A nanobody against a VapC family toxin

The starting design was a nanobody, a single antibody domain of 116 residues, and it had no reliably predicted position on its target. That target was a VapC family toxin from a type II toxin-antitoxin system of Actinomycetota. All the structures and binding effects described here were computed, and none was measured in a laboratory.

The target sequence: MSLLLDTATLIWATADPSRLSPAAAAALDGADDLFVSAASAWEVATKHRLGRLPTVGRLIERWDTELERFDLGQLDIAHRHTIRAGAIDVPHHDPFDRIIAAQAEIEDMTLVANDRAFDLFPVRRLW

The starting nanobody: EVQLVESGGGLVQAGGSLRLFCAASGFTFDDVLSAWLRQAPGKRREWVALIWSDGSTYYADSVKDRFTISRDNAKNTVSLQMNSLKPEDTAIYFCARRFAGTPLLWGQGTQVTVSS

This is the structural model for those sequences.
């Protein structure tokens, strides 16, 4: 099973795993492949610059090393992902979430996310 | 094959109430999300009310405290109670439902007209 983490799950898995649900924690332990989107890198860097994520400095500075340490694969954003993210007709406008949902759909991954807004998208959500 | 049919629309005076129903035919247990949307003439379709399988709800600000979405799993129906109706609530109302692993399914819509 291939899993894609949303940004909040990435932050919690790397910095505060007590925030993960029991099901999310078990899935992260048992999955064959775990992925993080380049959209999450963009979101984390953006929100940190704006003063909204004060504890992610190490993650940003050491992105490759930190993802490797947690056995997280990096998922690049392709044109097909961004086109789909722009086209999905749902009332959720966060561009980071829309790209992540489109990638989960196109790459046939289960999305690990607490945010129920992802249920609006054609993806399976695990929490 | 699952089909969605809306009913309960009609003409009502401002301040009045209507209850919309969305029936699903065909057999399915794996509901994830049910929703009501609306489209007024010349406007984009907007999400009005959502209900997840665990009973959690979301309402657009324009209808909050006036509209109530409900599910009846035994009858496989979703309803929208609309109170204190205003002329700006005039629209075609669509039921939408997501079952696990499927695209969002839509009904044909039902007209609600609120006169002043």
């Amino acid at each position: 099973m291939s899993l894609l983490l949303d940004t909040a799950t990435l932050i919690w898995a790397t910095a505060d795993p007590s925030r993960l649900s029991p099901a999310a924690a078990a899935a992260l332990d048992g999955a064959d492949d775990l992925f993080v989107s380049a959209a999450s890198a963009w979101e984390v860097a953006t929100k940190h610059r704006l003063g909204r994520l004060p504890t992610v400095g190490r993650l940003i500075e050491r992105w490759d090393t930190e993802l490797e340490r947690f056995d997280l694969g990096q998922l690049d954003i392709a044109h097909r992902h961004t086109i789909r993210a722009g086209a999905i007709d749902v009332p959720h406008h966060d561009p980071f979430d829309r790209i992540i949902a489109a990638q989960a759909e196109i790459e046939d991954m289960t999305l690990v996310a607490n945010d129920r807004a992802f249920d609006l998208f054609p993806v399976r959500r695990l929490w | 094959e699952v089909q969605l049919v809306e009913s309960g629309g009609g003409l009502v005076q401002a301040g009045g109430s209507l209850r919309l129903f969305c029936a699903a035919s065909g057999f399915t247990f794996d509901d994830v999300l049910s929703a009501w949307l609306r489209q007024a003439p010349g406007k984009r379709r907007e999400w009005v009310a959502l209900i997840w399988s665990d009973g959690s709800t979301y309402y657009a600000d324009s209808v909050k405290d006036r509209f109530t979405i409900s599910r009846d799993n035994a009858k496989n129906t979703v309803s929208l109670q609309m109170n204190s109706l205003k002329p700006e609530d005039t629209a075609i109302y669509f039921c939408a439902r997501r079952f696990a692993g499927t695209p969002l399914l839509w009904g044909q819509g039902t007209q609600v007209t609120v006169s002043s």

Residues are numbered sequentially along each chain, with no antibody numbering scheme, and the nanobody's three binding loops are called CDR1, CDR2 and CDR3. Each design was made from the best one so far, the baseline, and compared with it. Every replacement was in the nanobody.

We began in CDR3 with R98E. From what the model says, it likely diminished binding. The replacement turned a positive side chain into a negative one, but neither version settled on the target, so there were no dependable contacts to explain the difference. The starting design remained the baseline.

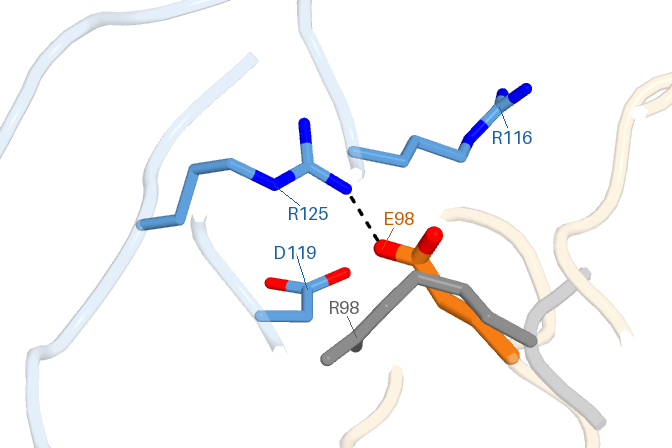
R98E near target R116, D119 and R125, with the old binder laid onto the new pose; in all close-ups the old side chain is gray, the new one orange and the target's residues blue. Each close-up shows one of several predicted models, with close polar atoms joined by dashes; only those that persist from model to model count as bonds in the text.

The next design combined W52Q in CDR2 with R98W in CDR3. Its predicted affinity was lower than the baseline's. One position gave up a large aromatic ring for a polar amide, while the other gave up a charge for a ring. The placement was still uncertain, and neither replacement could be blamed individually. Both were dropped.

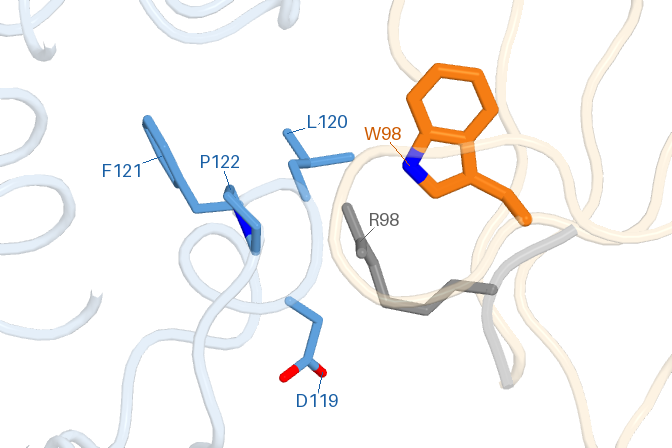
R98W with target D119, L120, F121 and P122.

Then came D54M in CDR2, a probable impairment of binding. A short, acidic side chain became a longer, hydrophobic one. With no trustworthy arrangement before or after, contacts could not account for the result, and D54 stayed.

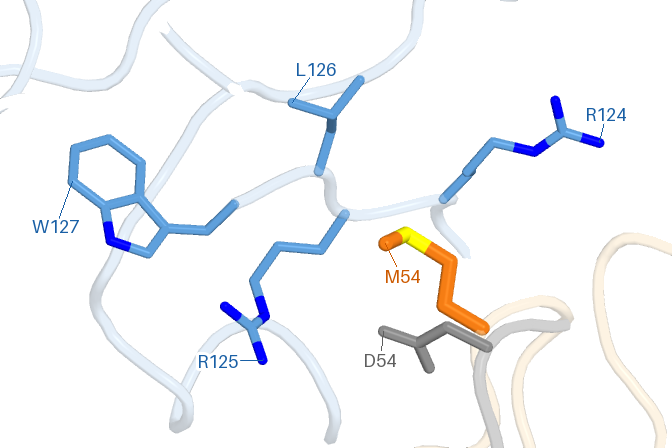
D54M near target R124, R125, L126 and W127, with the old binder laid onto the new pose.

The following design paired W52F in CDR2 with G101A in CDR3. According to the model, the pair likely enhanced binding by a large margin. The nanobody now took up a well-defined position near the target's C-terminal end. Its F52 lay against target R116, A117 and L120, in a helical stretch, and its A101 rested on target V123, in the loop that follows.

Phenylalanine keeps an aromatic face while being smaller than tryptophan, which may have suited that helix. Alanine adds a methyl group that can meet a valine, and it makes a loop less flexible than glycine does. Either could have mattered, and because they arrived together, neither can take the credit alone. Both went into the new baseline.

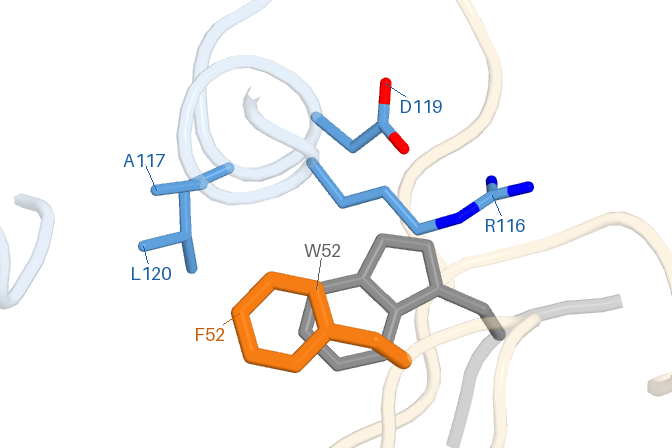
W52F with target R116, A117, D119 and L120.

Variant S56G, also in CDR2, had higher predicted affinity than that baseline. The serine had made no consistent contact, and the glycine only grazed target R116. Meanwhile, the nanobody's L50 and F52 both lost their packing against target L120, so the contacts do not readily explain the gain. Glycine can adopt backbone angles that are difficult for other residues, and perhaps that eased the turn of this loop. S56G was carried forward.

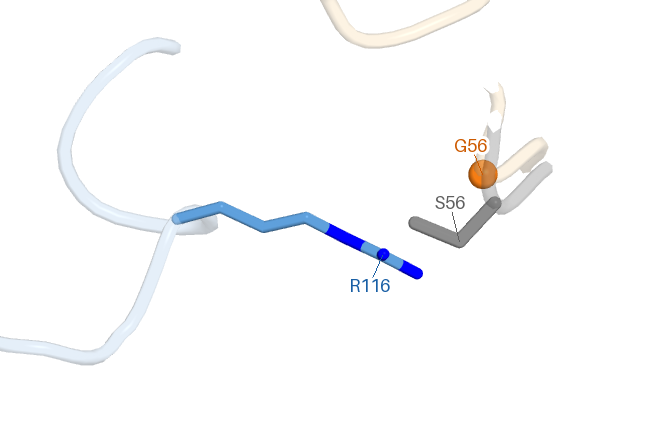
S56G with target R116.

Y58Q, farther along CDR2, was a probable setback for binding. The tyrosine had leaned on target P91, a favorable pairing of an aromatic ring with a proline ring, whereas the glutamine found no lasting partner. The nanobody's L50 regained its packing with target L120, but F52 came away from target A117, and A100 in CDR3 lost a backbone hydrogen bond to target V123. The effect thus seemed to spread well beyond the replaced ring. The baseline kept Y58.

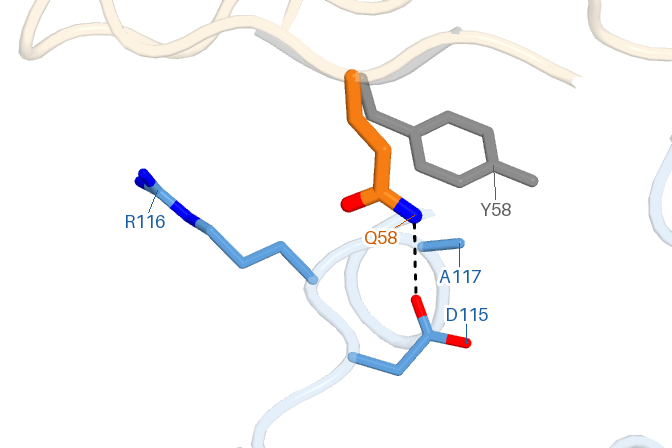
Y58Q with target D115, R116 and A117, the old binder being laid onto the new pose.

We returned to position 54 with D54Y, which the model says likely weakened binding severely. In the baseline, D54 sat against target R116 and formed a salt bridge with it. With tyrosine there, the nanobody could no longer be placed with confidence. Removing the negative charge opposite that arginine is a plausible cause, although the added bulk may have contributed. Methionine, also uncharged and larger, had fared poorly here too, though in a design that lacked a settled position. D54 was retained.

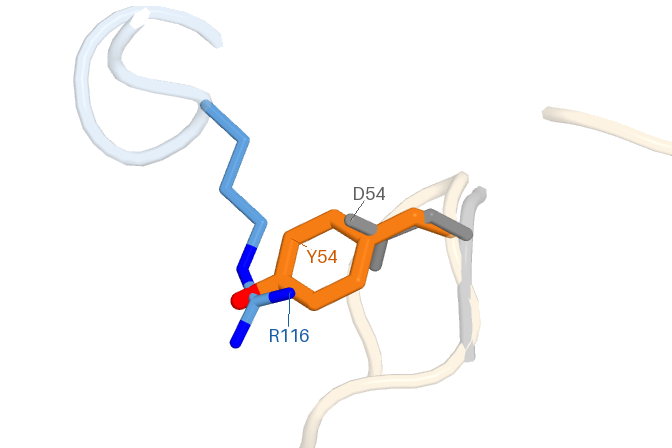
D54Y near target R116, with the variant laid onto the earlier design's pose.

Variant G56N had far lower predicted affinity than the baseline. Where glycine had just brushed target R116, asparagine left the whole binding arrangement in doubt. So slight a contact hardly explains so large a loss. Taken with the earlier serine, the result suggested that a side chain here crowded the site or altered the loop's shape. The glycine stayed.

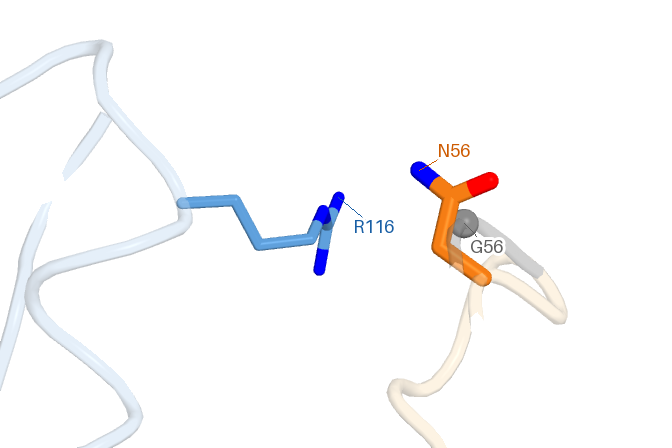
G56N with target R116.

A101Y in CDR3 was a probable impairment, and a large one. The alanine's methyl group had fitted against target V123, and the tyrosine version had no dependable docking position. A valine might seem to invite a larger hydrophobic partner, but there was presumably too little room for a ring. A101 was kept.

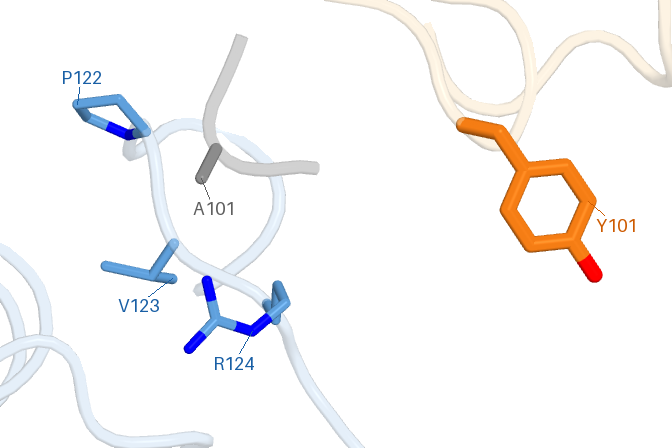
A101Y near target P122, V123 and R124, with the variant laid onto the earlier design's pose.

Next was G56R, and by the model's account it likely reduced binding sharply. The light touch on target R116 gave way to an unresolved placement. An arginine beside an arginine could bring repulsion, but neutral serine and asparagine had also done worse than glycine. The simpler inference was that this position preferred no side chain at all. The baseline was unchanged.

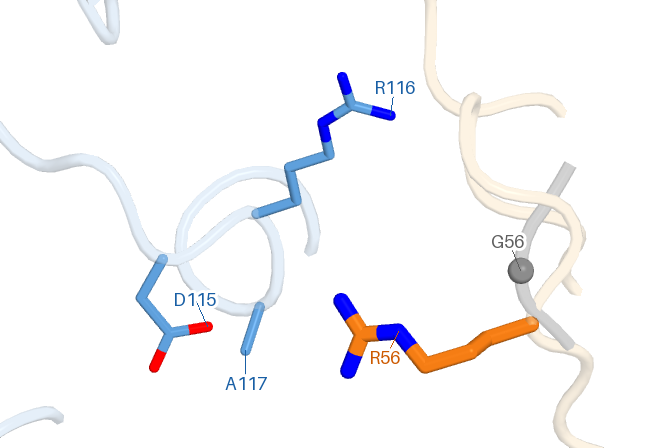
G56R with target D115, R116 and A117.

In CDR1, variant L33Y came out far below the baseline in predicted affinity. The leucine had nestled against target D119 and L120, where a branched hydrophobic side chain is a natural match for the target's own leucine. With tyrosine, the model lost confidence in the complex. The longer, rigid ring and its hydroxyl probably did not fit the same space, and L33 remained.

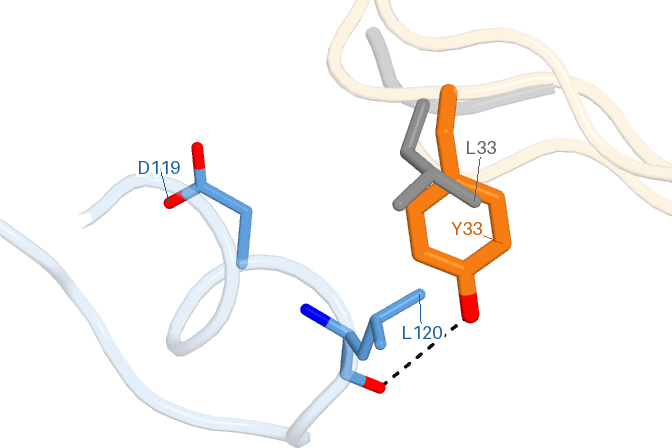
L33Y with target D119 and L120.

A100E and A101L were made together in CDR3, and they were a probable heavy loss for binding. Before the change, the backbone of A100 was hydrogen-bonded to the backbone of target V123, and A101 touched that same valine. Afterward, no reliable placement remained. A backbone pairing needs the chains to come close, and larger side chains may have held them apart. That would agree with A101Y, though the share of each replacement is unknown. Neither was adopted.

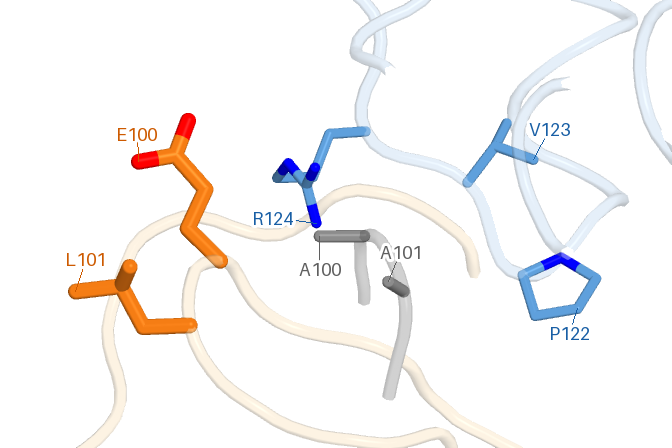
A100E and A101L near target P122, V123 and R124, with the variant laid onto the earlier design's pose.

Back in CDR2, the model indicated that L50I likely strengthened binding. The leucine had only skimmed target P91 and L120, while the isoleucine packed against both. The nanobody's F52 lost its contact with target A117 along the way. Leucine and isoleucine are the same size, but isoleucine branches closer to the backbone, and that shape apparently filled the space by these hydrophobic residues better. This design became the baseline.

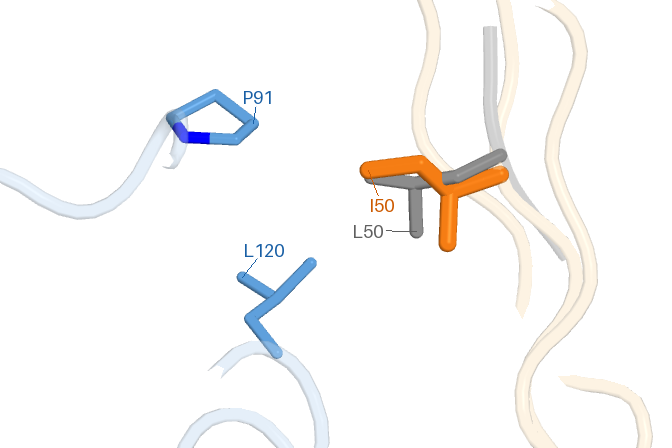
L50I with target P91 and L120.

Variant A100G in CDR3 had about the same predicted affinity as the baseline. Removing the methyl group cost the contact with target R124, but the backbone hydrogen bond to target V123 survived. This suggested that the backbone was the more important part of position 100. With no clear gain, the alanine stayed.

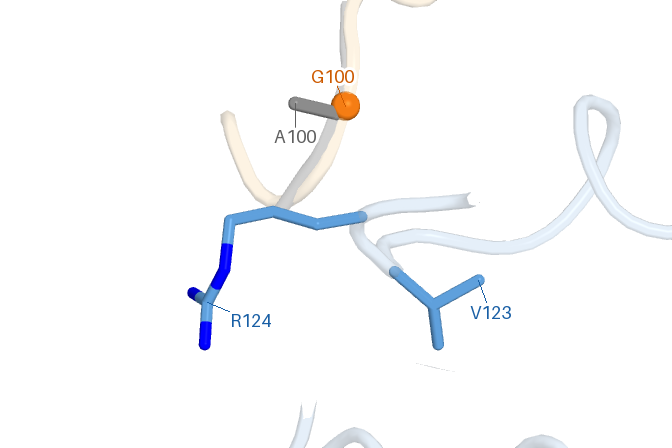
A100G with target V123 and R124.

Y58Q was then made again, now alongside I50, and it was a probable wash. The tyrosine's packing against target P91 was exchanged for a hydrogen bond from the glutamine to that proline's backbone, and the nanobody's F52 recovered its contact with target L120. The same replacement had been unfavorable alongside L50. Perhaps isoleucine, by supporting P91 itself, made the ring easier to spare. The baseline again kept Y58.

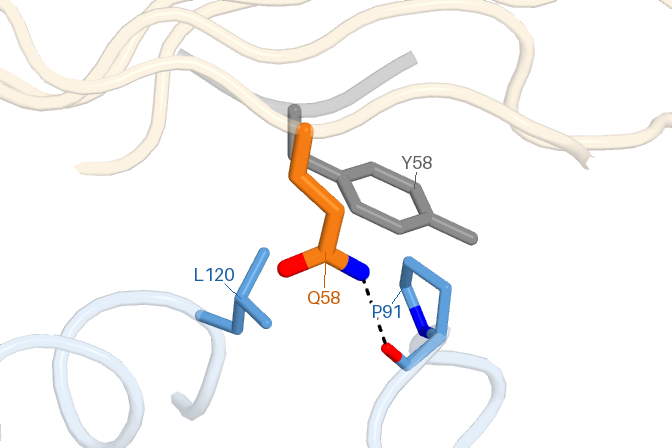
Y58Q with target P91 and L120.

The best design overall therefore carried L50I, W52F, S56G and G101A. It was predicted to bind far better than the starting nanobody, through a confidently modelled interface.

Its sequence: EVQLVESGGGLVQAGGSLRLFCAASGFTFDDVLSAWLRQAPGKRREWVAIIFSDGGTYYADSVKDRFTISRDNAKNTVSLQMNSLKPEDTAIYFCARRFAATPLLWGQGTQVTVSS

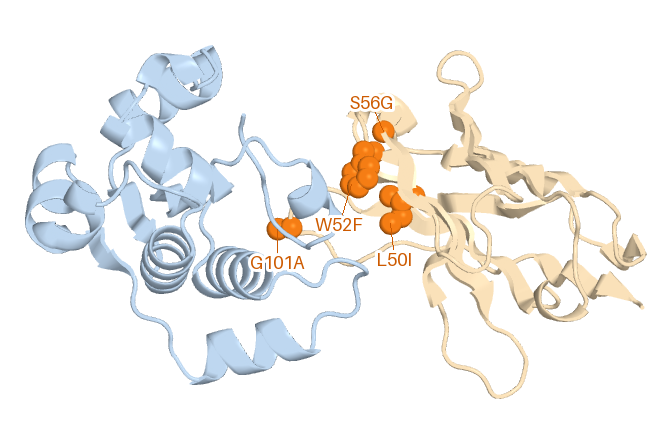
The whole final complex, with the target pale blue, the binder pale orange and the side chains that differ from the start as orange spheres.

What the predictions favored on this target was a close fit across the helical stretch from R116 to L120 and the loop segments D89 to P91 and F121 to R124. On the helix, target R116 was met by an acidic side chain, the nanobody's D54, and an aromatic one, F52. Target L120 was met by the branched hydrophobic residues L33 and I50. Around target P91 sat I50, Y58 and the framework residue W47, which also touched target V90 and hydrogen-bonded to the backbone of D89. Glutamine could stand in at 58, but only in the design with I50.

In CDR3, R98 hydrogen-bonded to the backbone of target L120 and lay along F121 and P122. Beside it, the predictions favored small residues: alanine or glycine at 100, pairing with the backbone of target V123, and alanine at 101 against that valine. They also favored glycine at 56. They argued against giving up the acid at 54, putting a side chain at 56, placing tyrosine at 33 or 101, and enlarging 100 and 101 together.